Designing a minibinder against a YdhG-like protein

The binder covers a stretch of strands, the loops around them and part of a neighbouring helix on a YdhG-like domain-containing protein from the Terrabacteria group. This surface mixes aromatic rings with charged side chains.

Target sequence: MTKPTTIEAYLDTLSPERRTAIEAIGEVIRSVATDTTESISYDMPAFRTSDGRFVASYGAFKRHDSLFPASAAVIAALGDDVLPYVAGRGTFQFPADQPRPLALIRRIVQARVAELAAEPPRTSRRSNRSAAGRG

Starting binder, a helical minibinder of 81 residues: MSERKEIIFREILRLFDRELELLAEEIKNADEDEKKYLKGQFPAFYEGTLSFIRKYLGESYAEELERRFERAYRELVELMQ

Modelled complex:
């Protein structure tokens, strides 16, 4: 299997230029989402809160880098500044042949963290089989 | 009320299923790079939807979407082989 299981293995799949851009994006997310862990989810780097909530994922593709998710709340918070980067199914795309808008990406992640902070706290992370019985 | 939440949830599921149908069609013409992108995009769509459901509908609905997503994602990955 050639699918990466670590952040470093993922970065090793990228050309030096694309690796540099992706590392910059990851550093921005890490600097904002300080109470999180980073691991591989869905074959790309992702940040999750300590109670398991998905903060963001990011990765490099042929013609763009992407940041996930572009939730309705994040789009509404940032308005016109992010609209050029919004793509289908609630995602952000940043053209690979342009400088990445790191300051805007910081604002995106700040809005995502705020969105998650407004959600009710999870009372149990281990309610796998009993979740249906409670609801 | 729980009846209103159920109606909203059903609409979300219809939209989720519609996006899954569109995604399956996109895969037919996708090169390997597009497949990698779609493989991340669909879970991200789910995760954004999940945030809305947790906030406005509650955890039992979120867990129902989670089970549906797990089945759908498995099928998606198989289509990409």

The binder's second helix lies across target Phe54, Phe61 and Phe68. Its first helix meets target Arg89, and its third reaches target Tyr42 and Arg122. All structures and binding effects here are computed, not measured, and may be mistaken. Every variant is made by substitution in the binder, starting from the best design so far, and is compared with that design.

Problem: Does tyrosine 56 to histidine strengthen binding to the target?

Solution: No, predicted binding stays about the same. Neither ring makes a lasting target contact from this position on the second helix, which probably explains the tolerance. The starting design is kept.

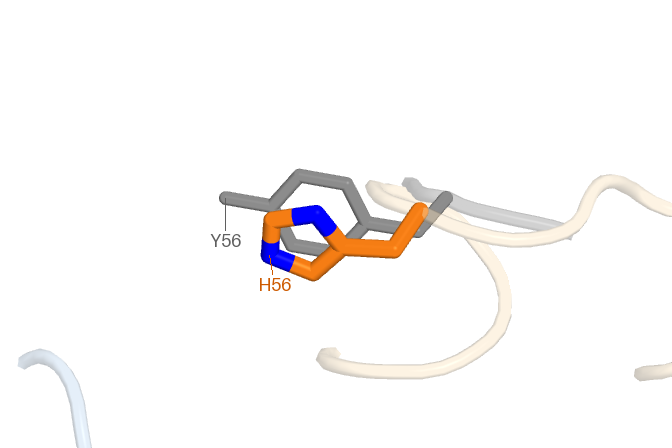
Tyrosine 56 to histidine, with the old side chain gray and the new one orange; target residues, blue in close-ups, are too distant to appear here. Only one of the repeated predictions is pictured each time, with dashes for its possible hydrogen bonds; the description keeps to bonds found in a majority of the models.

Problem: Is my colleague right that glutamate 26 to lysine with tyrosine 37 to histidine binds more poorly?

Solution: Yes, the prediction agrees, and the pair is dropped. Binder Lys26 cannot keep glutamate's salt bridge to target Arg89. Binder His37 still lies against target Phe61, His64 and Phe68, but hydrogen bonds to target Ser66 instead of Thr91 and Gln93. Either substitution could be responsible.

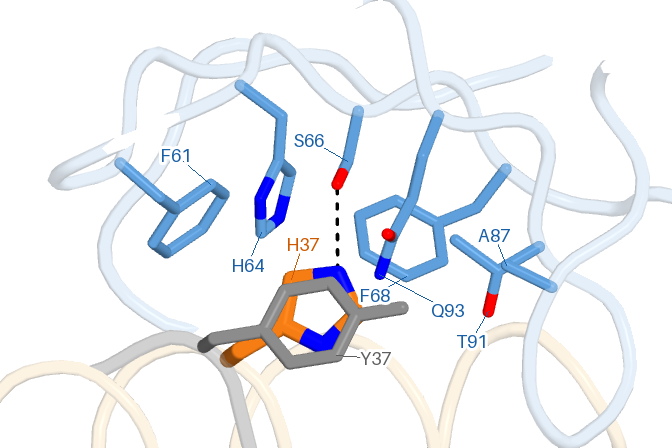
Tyrosine 37 to histidine, with target Phe61, His64, Ser66, Phe68, Thr91 and Gln93.

Problem: May I ask whether aspartate 33 to serine reduces the binder's hold on the target?

Solution: Yes, the predicted hold is greatly reduced. Binder Asp33, early in the second helix, rests against target Phe61 and Lys62 and hydrogen bonds to the latter's backbone. The shorter serine only touches Lys62, and binder Lys36 also leaves Phe61. Aspartate seems to anchor this end of the helix, and it stays.

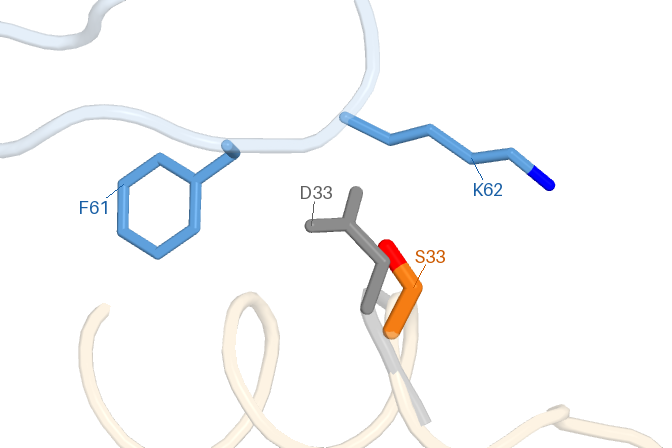
Aspartate 33 to serine, beside target Phe61 and Lys62.

Problem: Does glutamate 26 to glutamine with tyrosine 73 to glutamate hurt binding?

Solution: Yes, it hurts predicted binding, so neither is kept. Neutral binder Gln26 offers target Arg89 a hydrogen bond in place of a salt bridge. On the third helix, binder Glu73 touches and hydrogen bonds to target Tyr42 but has no ring to lay against it. The binder shifts, and its Ser51 loses hydrogen bonds to target Arg112 and Glu119.

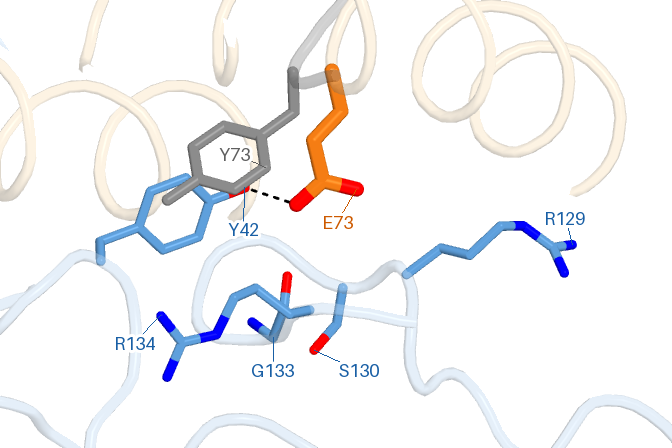
Tyrosine 73 to glutamate, with the old binder laid onto the new pose, near target Tyr42, Arg129 and Arg134.

Problem: Tell me whether tyrosine 37 to arginine with lysine 55 to leucine affects binding.

Solution: It seems to: predicted binding weakens sharply, and both are discarded. Binder Arg37 retains only target Phe61 among tyrosine's partners, while binder Leu55 settles against target Ala118. Removing a ring from its aromatic surroundings is the likelier cause, though the pair does not isolate it.

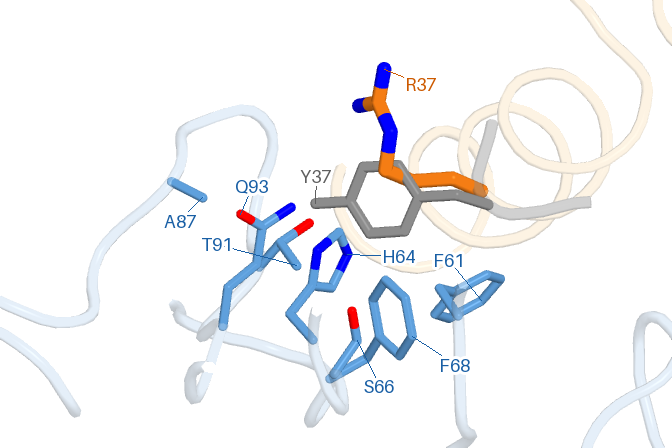
Tyrosine 37 to arginine, with target Phe61, His64, Phe68, Thr91 and Gln93.

Problem: Does glutamate 47 to arginine with serine 51 to alanine give a tighter or a looser binder?

Solution: Far looser in the prediction, so neither is adopted. The binder cannot be placed reliably, leaving its new contacts unknown. Binder Glu47 pairs with target Arg48, which an arginine might repel, and alanine lacks the hydroxyl that links binder Ser51 to target Arg112 and Glu119.

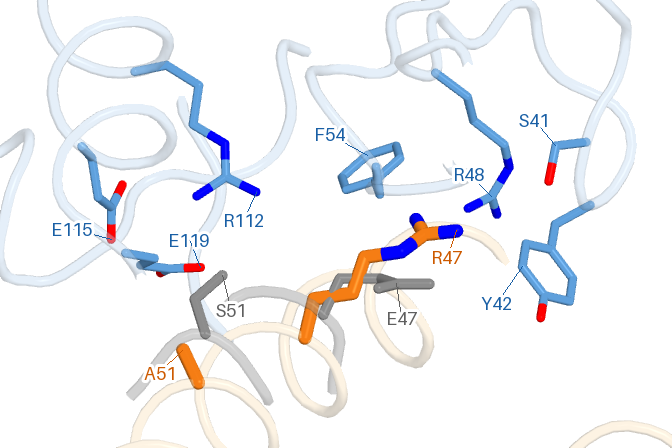
Glutamate 47 to arginine and serine 51 to alanine, with target Arg48, Phe54, Arg112 and Glu119.

Problem: Does lysine 36 to leucine with alanine 44 to valine strengthen binding?

Solution: No, predicted binding gets much weaker, and the pair is dropped. Binder Leu36 adds contacts with target Asp43 and Met44, and binder Val44 with target Phe54 and Pro69. Yet the binder moves, losing some contacts with target Arg89 and a hydrogen bond to Arg112. The branched side chains may keep the second helix from seating as before.

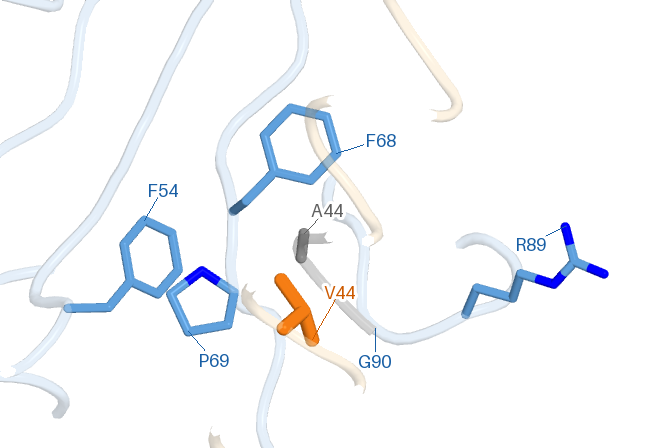
Alanine 44 to valine, facing target Phe54, Phe68 and Pro69.

Problem: My colleague expects leucine 22 to glutamate with aspartate 33 to alanine to bind more poorly. Do you agree?

Solution: Yes, predicted binding is poorer, so neither is retained. Binder position 22 only grazes target Arg89 with either side chain. Binder Ala33 loses target Phe61 and the hydrogen bond to the target Lys62 backbone, as serine does, making it the likelier cause.

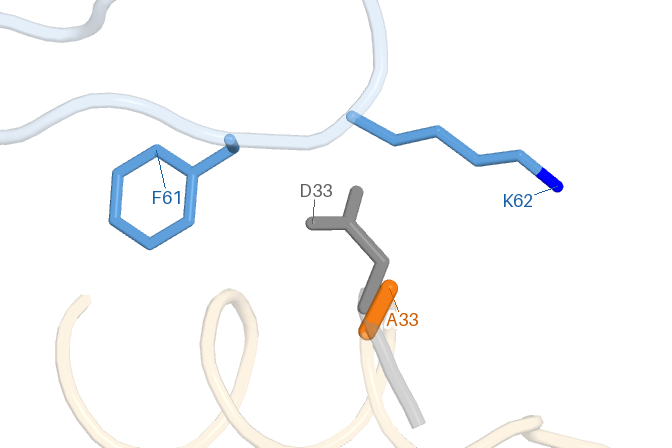
Aspartate 33 to alanine, beside target Phe61 and Lys62.

Problem: If you don't mind my asking, does glutamate 63 to aspartate reduce the binder's hold?

Solution: No, the predicted hold is about the same, and the starting design stays. Unlike glutamate, binder Asp63 on the third helix forms a salt bridge with target Arg125. A charge pair near the end of the target chain may be too exposed or mobile to add much.

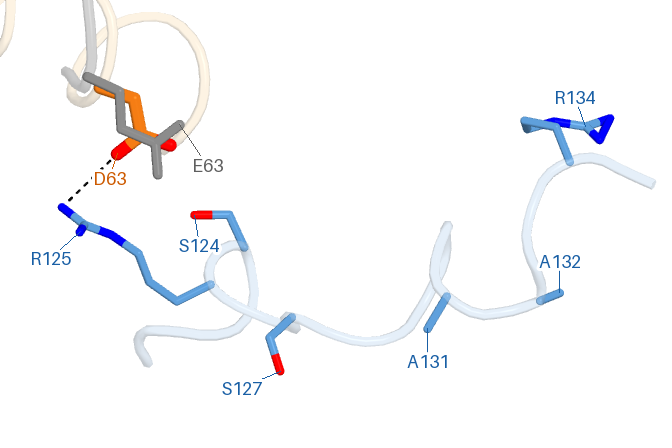
Glutamate 63 to aspartate, near target Ser124, Arg125 and Ser127.

Problem: Does phenylalanine 45 to tryptophan hurt binding?

Solution: No, computed binding is essentially unchanged. Either ring lies against target Arg89, and the larger one finds no further partner, so its extra surface apparently goes unused. Binder Phe45 remains.

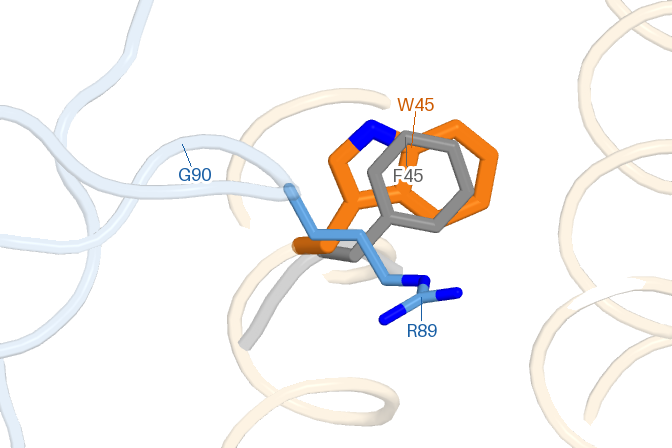
Phenylalanine 45 to tryptophan, beside target Arg89 and Gly90.

Problem: Tell me whether lysine 55 to isoleucine affects binding.

Solution: It seems to: predicted binding improves, making this the best design so far. Late in the second helix, binder Lys55 merely brushes target Ala118 and Pro120, whereas isoleucine sits against target Ala118 and Glu119. A compact nonpolar side chain probably covers the end of the target helix better than a flexible, charged one.

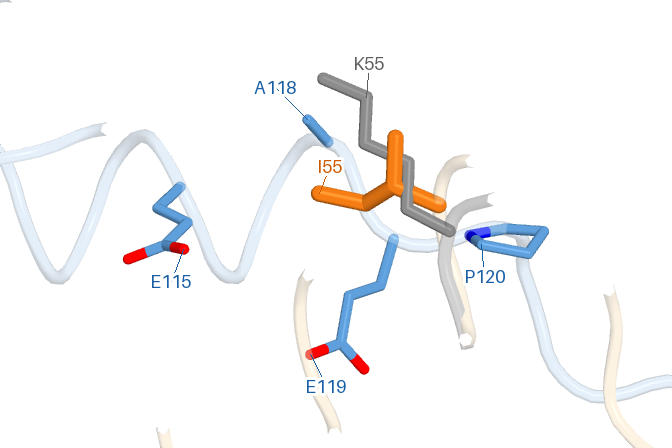
Lysine 55 to isoleucine, with target Glu115, Ala118, Glu119 and Pro120.

Problem: Is the variant with aspartate 33 to glycine and leucine 50 to lysine a tighter or a looser binder?

Solution: Looser, by prediction, and it is set aside. Binder Gly33 loses the hydrogen bond to the target Lys62 backbone and may also make the helix less stable. Binder position 50 gives up only a glancing contact with target Arg129, so suspicion falls mainly on glycine.

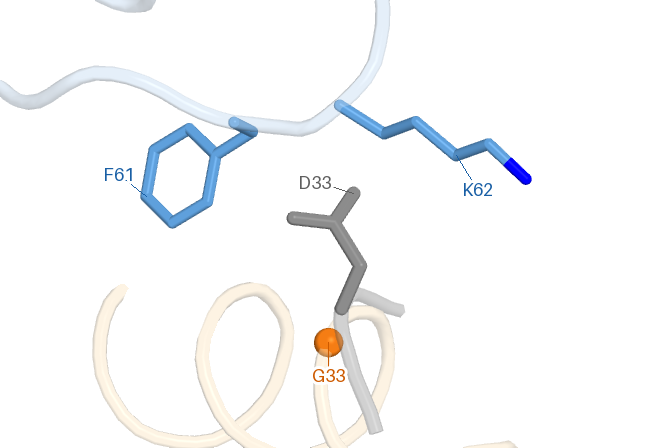
Aspartate 33 to glycine, beside target Phe61 and Lys62.

Problem: Does aspartate 33 to glutamate with isoleucine 55 to phenylalanine strengthen binding?

Solution: No, modelled binding gets much weaker, and neither is kept. Binder Phe55 keeps isoleucine's partners and adds target Pro120. Binder Glu33 preserves the charge but loses target Phe61 and the backbone hydrogen bond at target Lys62. Length may matter at position 33, although the new ring could share the blame.

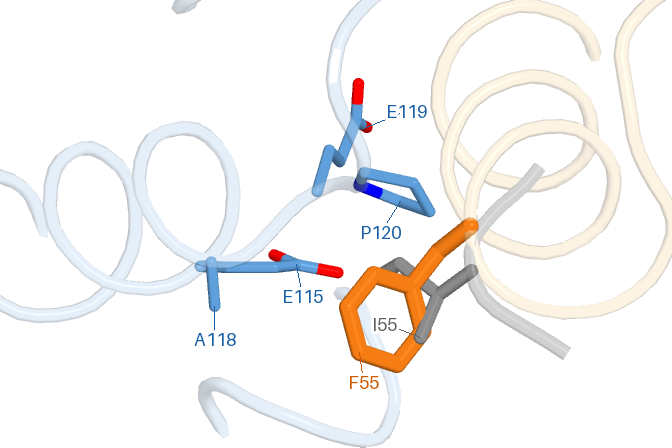
Isoleucine 55 to phenylalanine, with target Ala118, Glu119 and Pro120.

Problem: Is it true, as my colleague thinks, that leucine 38 to glutamate binds more poorly?

Solution: Yes, the prediction supports your colleague, and leucine stays. Binder Glu38 gains a salt bridge to target Arg89, which leucine hardly reaches. However, binder Leu23 loses that arginine, and binder Gln41 moves its hydrogen bond from the backbone of target Gly88 to that of Arg89. Another acid may simply disturb an arginine that already has acidic partners.

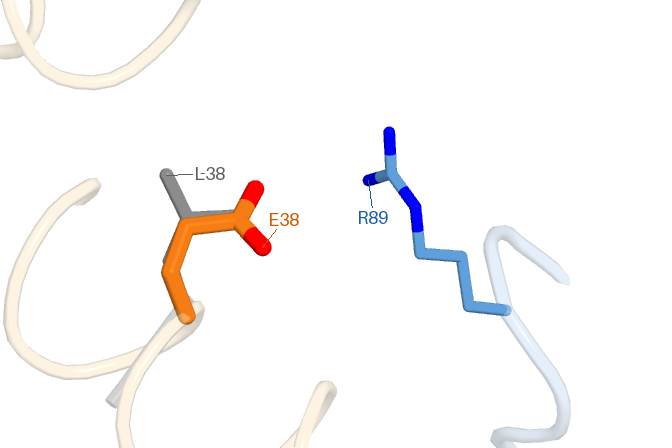
Leucine 38 to glutamate, beside target Arg89.

Problem: May I ask whether glutamate 63 to glutamine reduces the binder's hold?

Solution: No, the predicted hold is essentially unaffected. Neither side chain keeps a stable target contact, and this position appears to tolerate loss of charge as well as shortening. Binder Glu63 is retained.

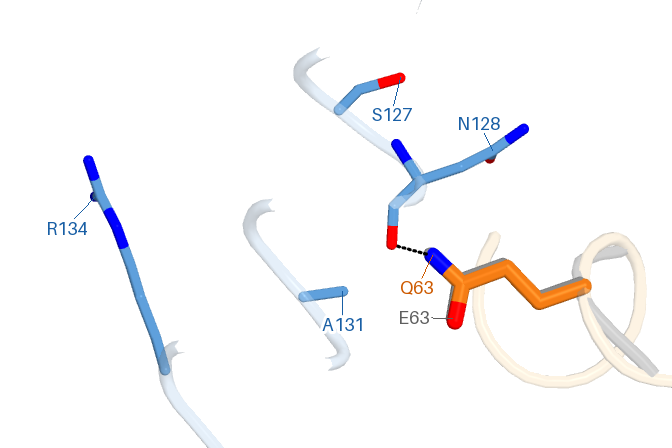
Glutamate 63 to glutamine, near target Ser127, Asn128, Ala131 and Arg134.

Problem: Does proline 43 to valine with glutamate 59 to tyrosine hurt binding?

Solution: No, it helps predicted binding, and both join Ile55 in the best design so far. Binder Val43 keeps target Tyr42, adds target Phe54 and restores a backbone NH within the second helix. Binder Glu59 has no lasting contact at this stage, whereas tyrosine lies against target Pro120 and Arg122 and hydrogen bonds to the Pro120 backbone. Either substitution could contribute.

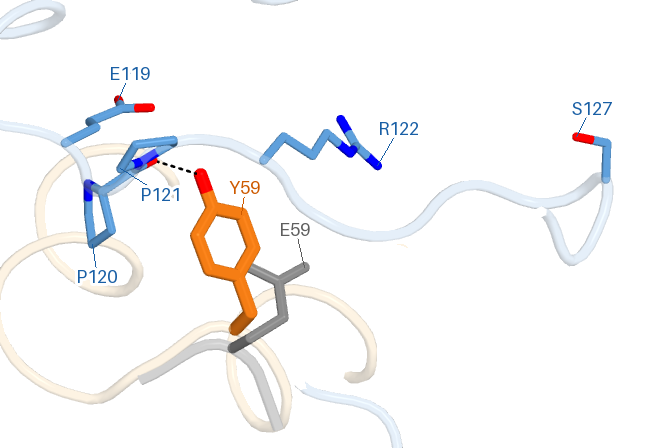
Glutamate 59 to tyrosine, with target Glu119, Pro120, Pro121 and Arg122.

Problem: Tell me whether tyrosine 59 to glutamate affects binding.

Solution: It seems to: predicted binding weakens, so tyrosine stays. Binder Glu59 loses target Pro120 and only skims target Arg122, despite their opposite charges. This reversal isolates a benefit from tyrosine, probably through its flat ring and hydrogen bond, but leaves the contribution of binder Val43 unsettled.

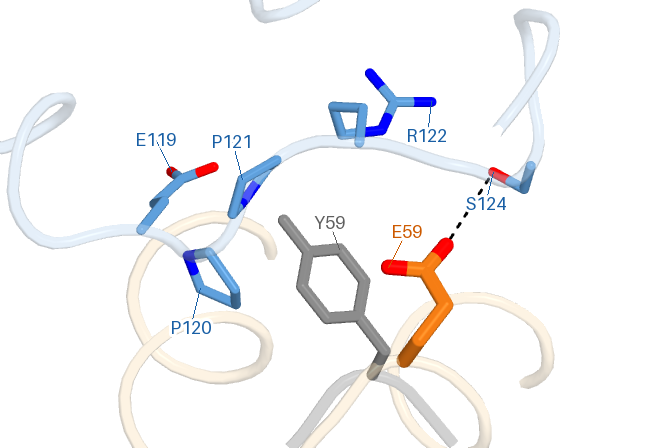
Tyrosine 59 to glutamate, with target Pro120, Pro121 and Arg122.

Problem: Does glutamate 26 to aspartate with serine 51 to alanine give a tighter or a looser binder?

Solution: Looser, as modelled, and the pair is dropped. Binder Asp26 preserves the salt bridge to target Arg89. Binder Ala51 still touches target Glu115 but loses the hydrogen bonds to target Arg112 and Glu119. The missing hydroxyl is a plausible cause, though it is not tested alone.

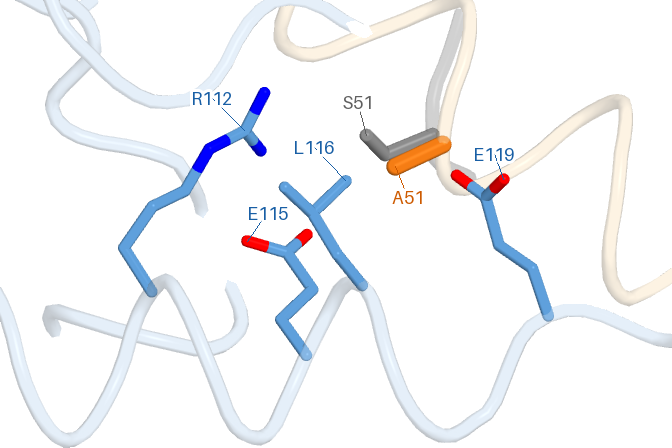
Serine 51 to alanine, with target Arg112, Glu115, Leu116 and Glu119.

Problem: Does aspartate 33 to glutamate with glutamate 47 to leucine strengthen binding?

Solution: No, predicted binding gets much weaker, and neither is adopted. Binder Leu47 keeps target Phe54 and adds Phe68 and Pro69. Binder Glu33 holds the target Lys62 backbone this time but still loses Phe61, while binder Tyr37 loses contacts with target Phe68, Thr91 and Gln93. That disruption may outweigh the added nonpolar contact.

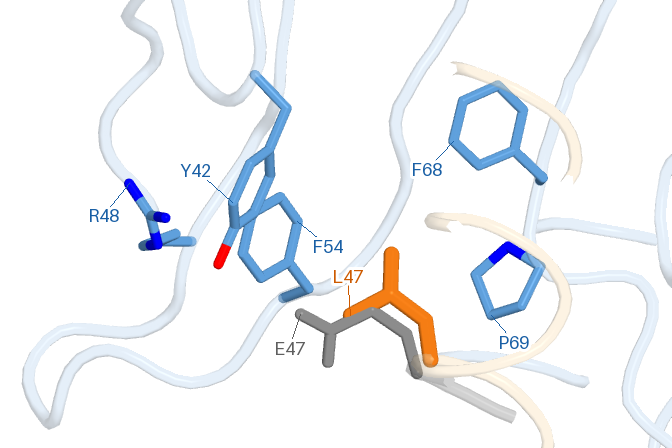
Glutamate 47 to leucine, with target Tyr42, Arg48, Phe54, Phe68 and Pro69.

The best design overall carries proline 43 to valine, lysine 55 to isoleucine and glutamate 59 to tyrosine. It is predicted to bind far better than the start, with a confidently modelled interface.

Final sequence: MSERKEIIFREILRLFDRELELLAEEIKNADEDEKKYLKGQFVAFYEGTLSFIRIYLGYSYAEELERRFERAYRELVELMQ

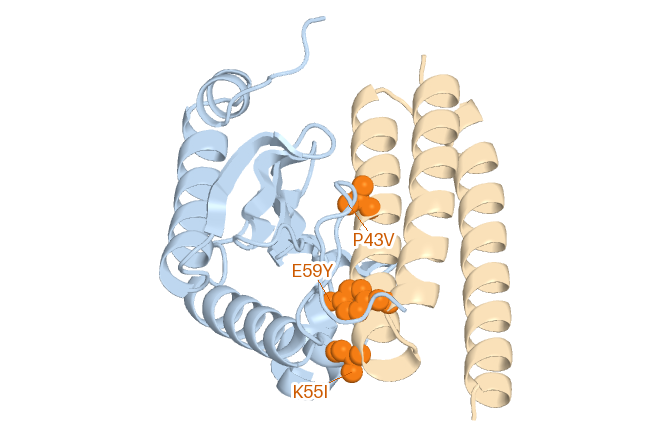
The final complex, with the target pale blue, the binder pale orange and side chains that differ from the start as orange spheres.

Against this target, the predictions favor a binder whose second helix carries most of the interface. Binder Asp33 supplies a short acid for the target Lys62 backbone, and binder Tyr37 a hydrogen-bonding ring among target Phe61, His64 and Phe68. Binder Glu19, Leu23, Glu26 and Gln41 surround target Arg89. At the other end, the predictions favor nonpolar isoleucine at binder position 55 and tyrosine at 59, covering target Ala118 to Arg122. Support for binder Tyr37, nonpolar Val43, small Ala44, acidic Glu47 and hydroxyl-bearing Ser51 is less direct, coming from paired substitutions.

The predictions disfavor replacing binder Asp33 or adding an acid at position 38 and, more tentatively, putting arginine at 37 or 47 or extra bulk at 44. A new contact appears to be of little use when it unsettles the anchors already in place.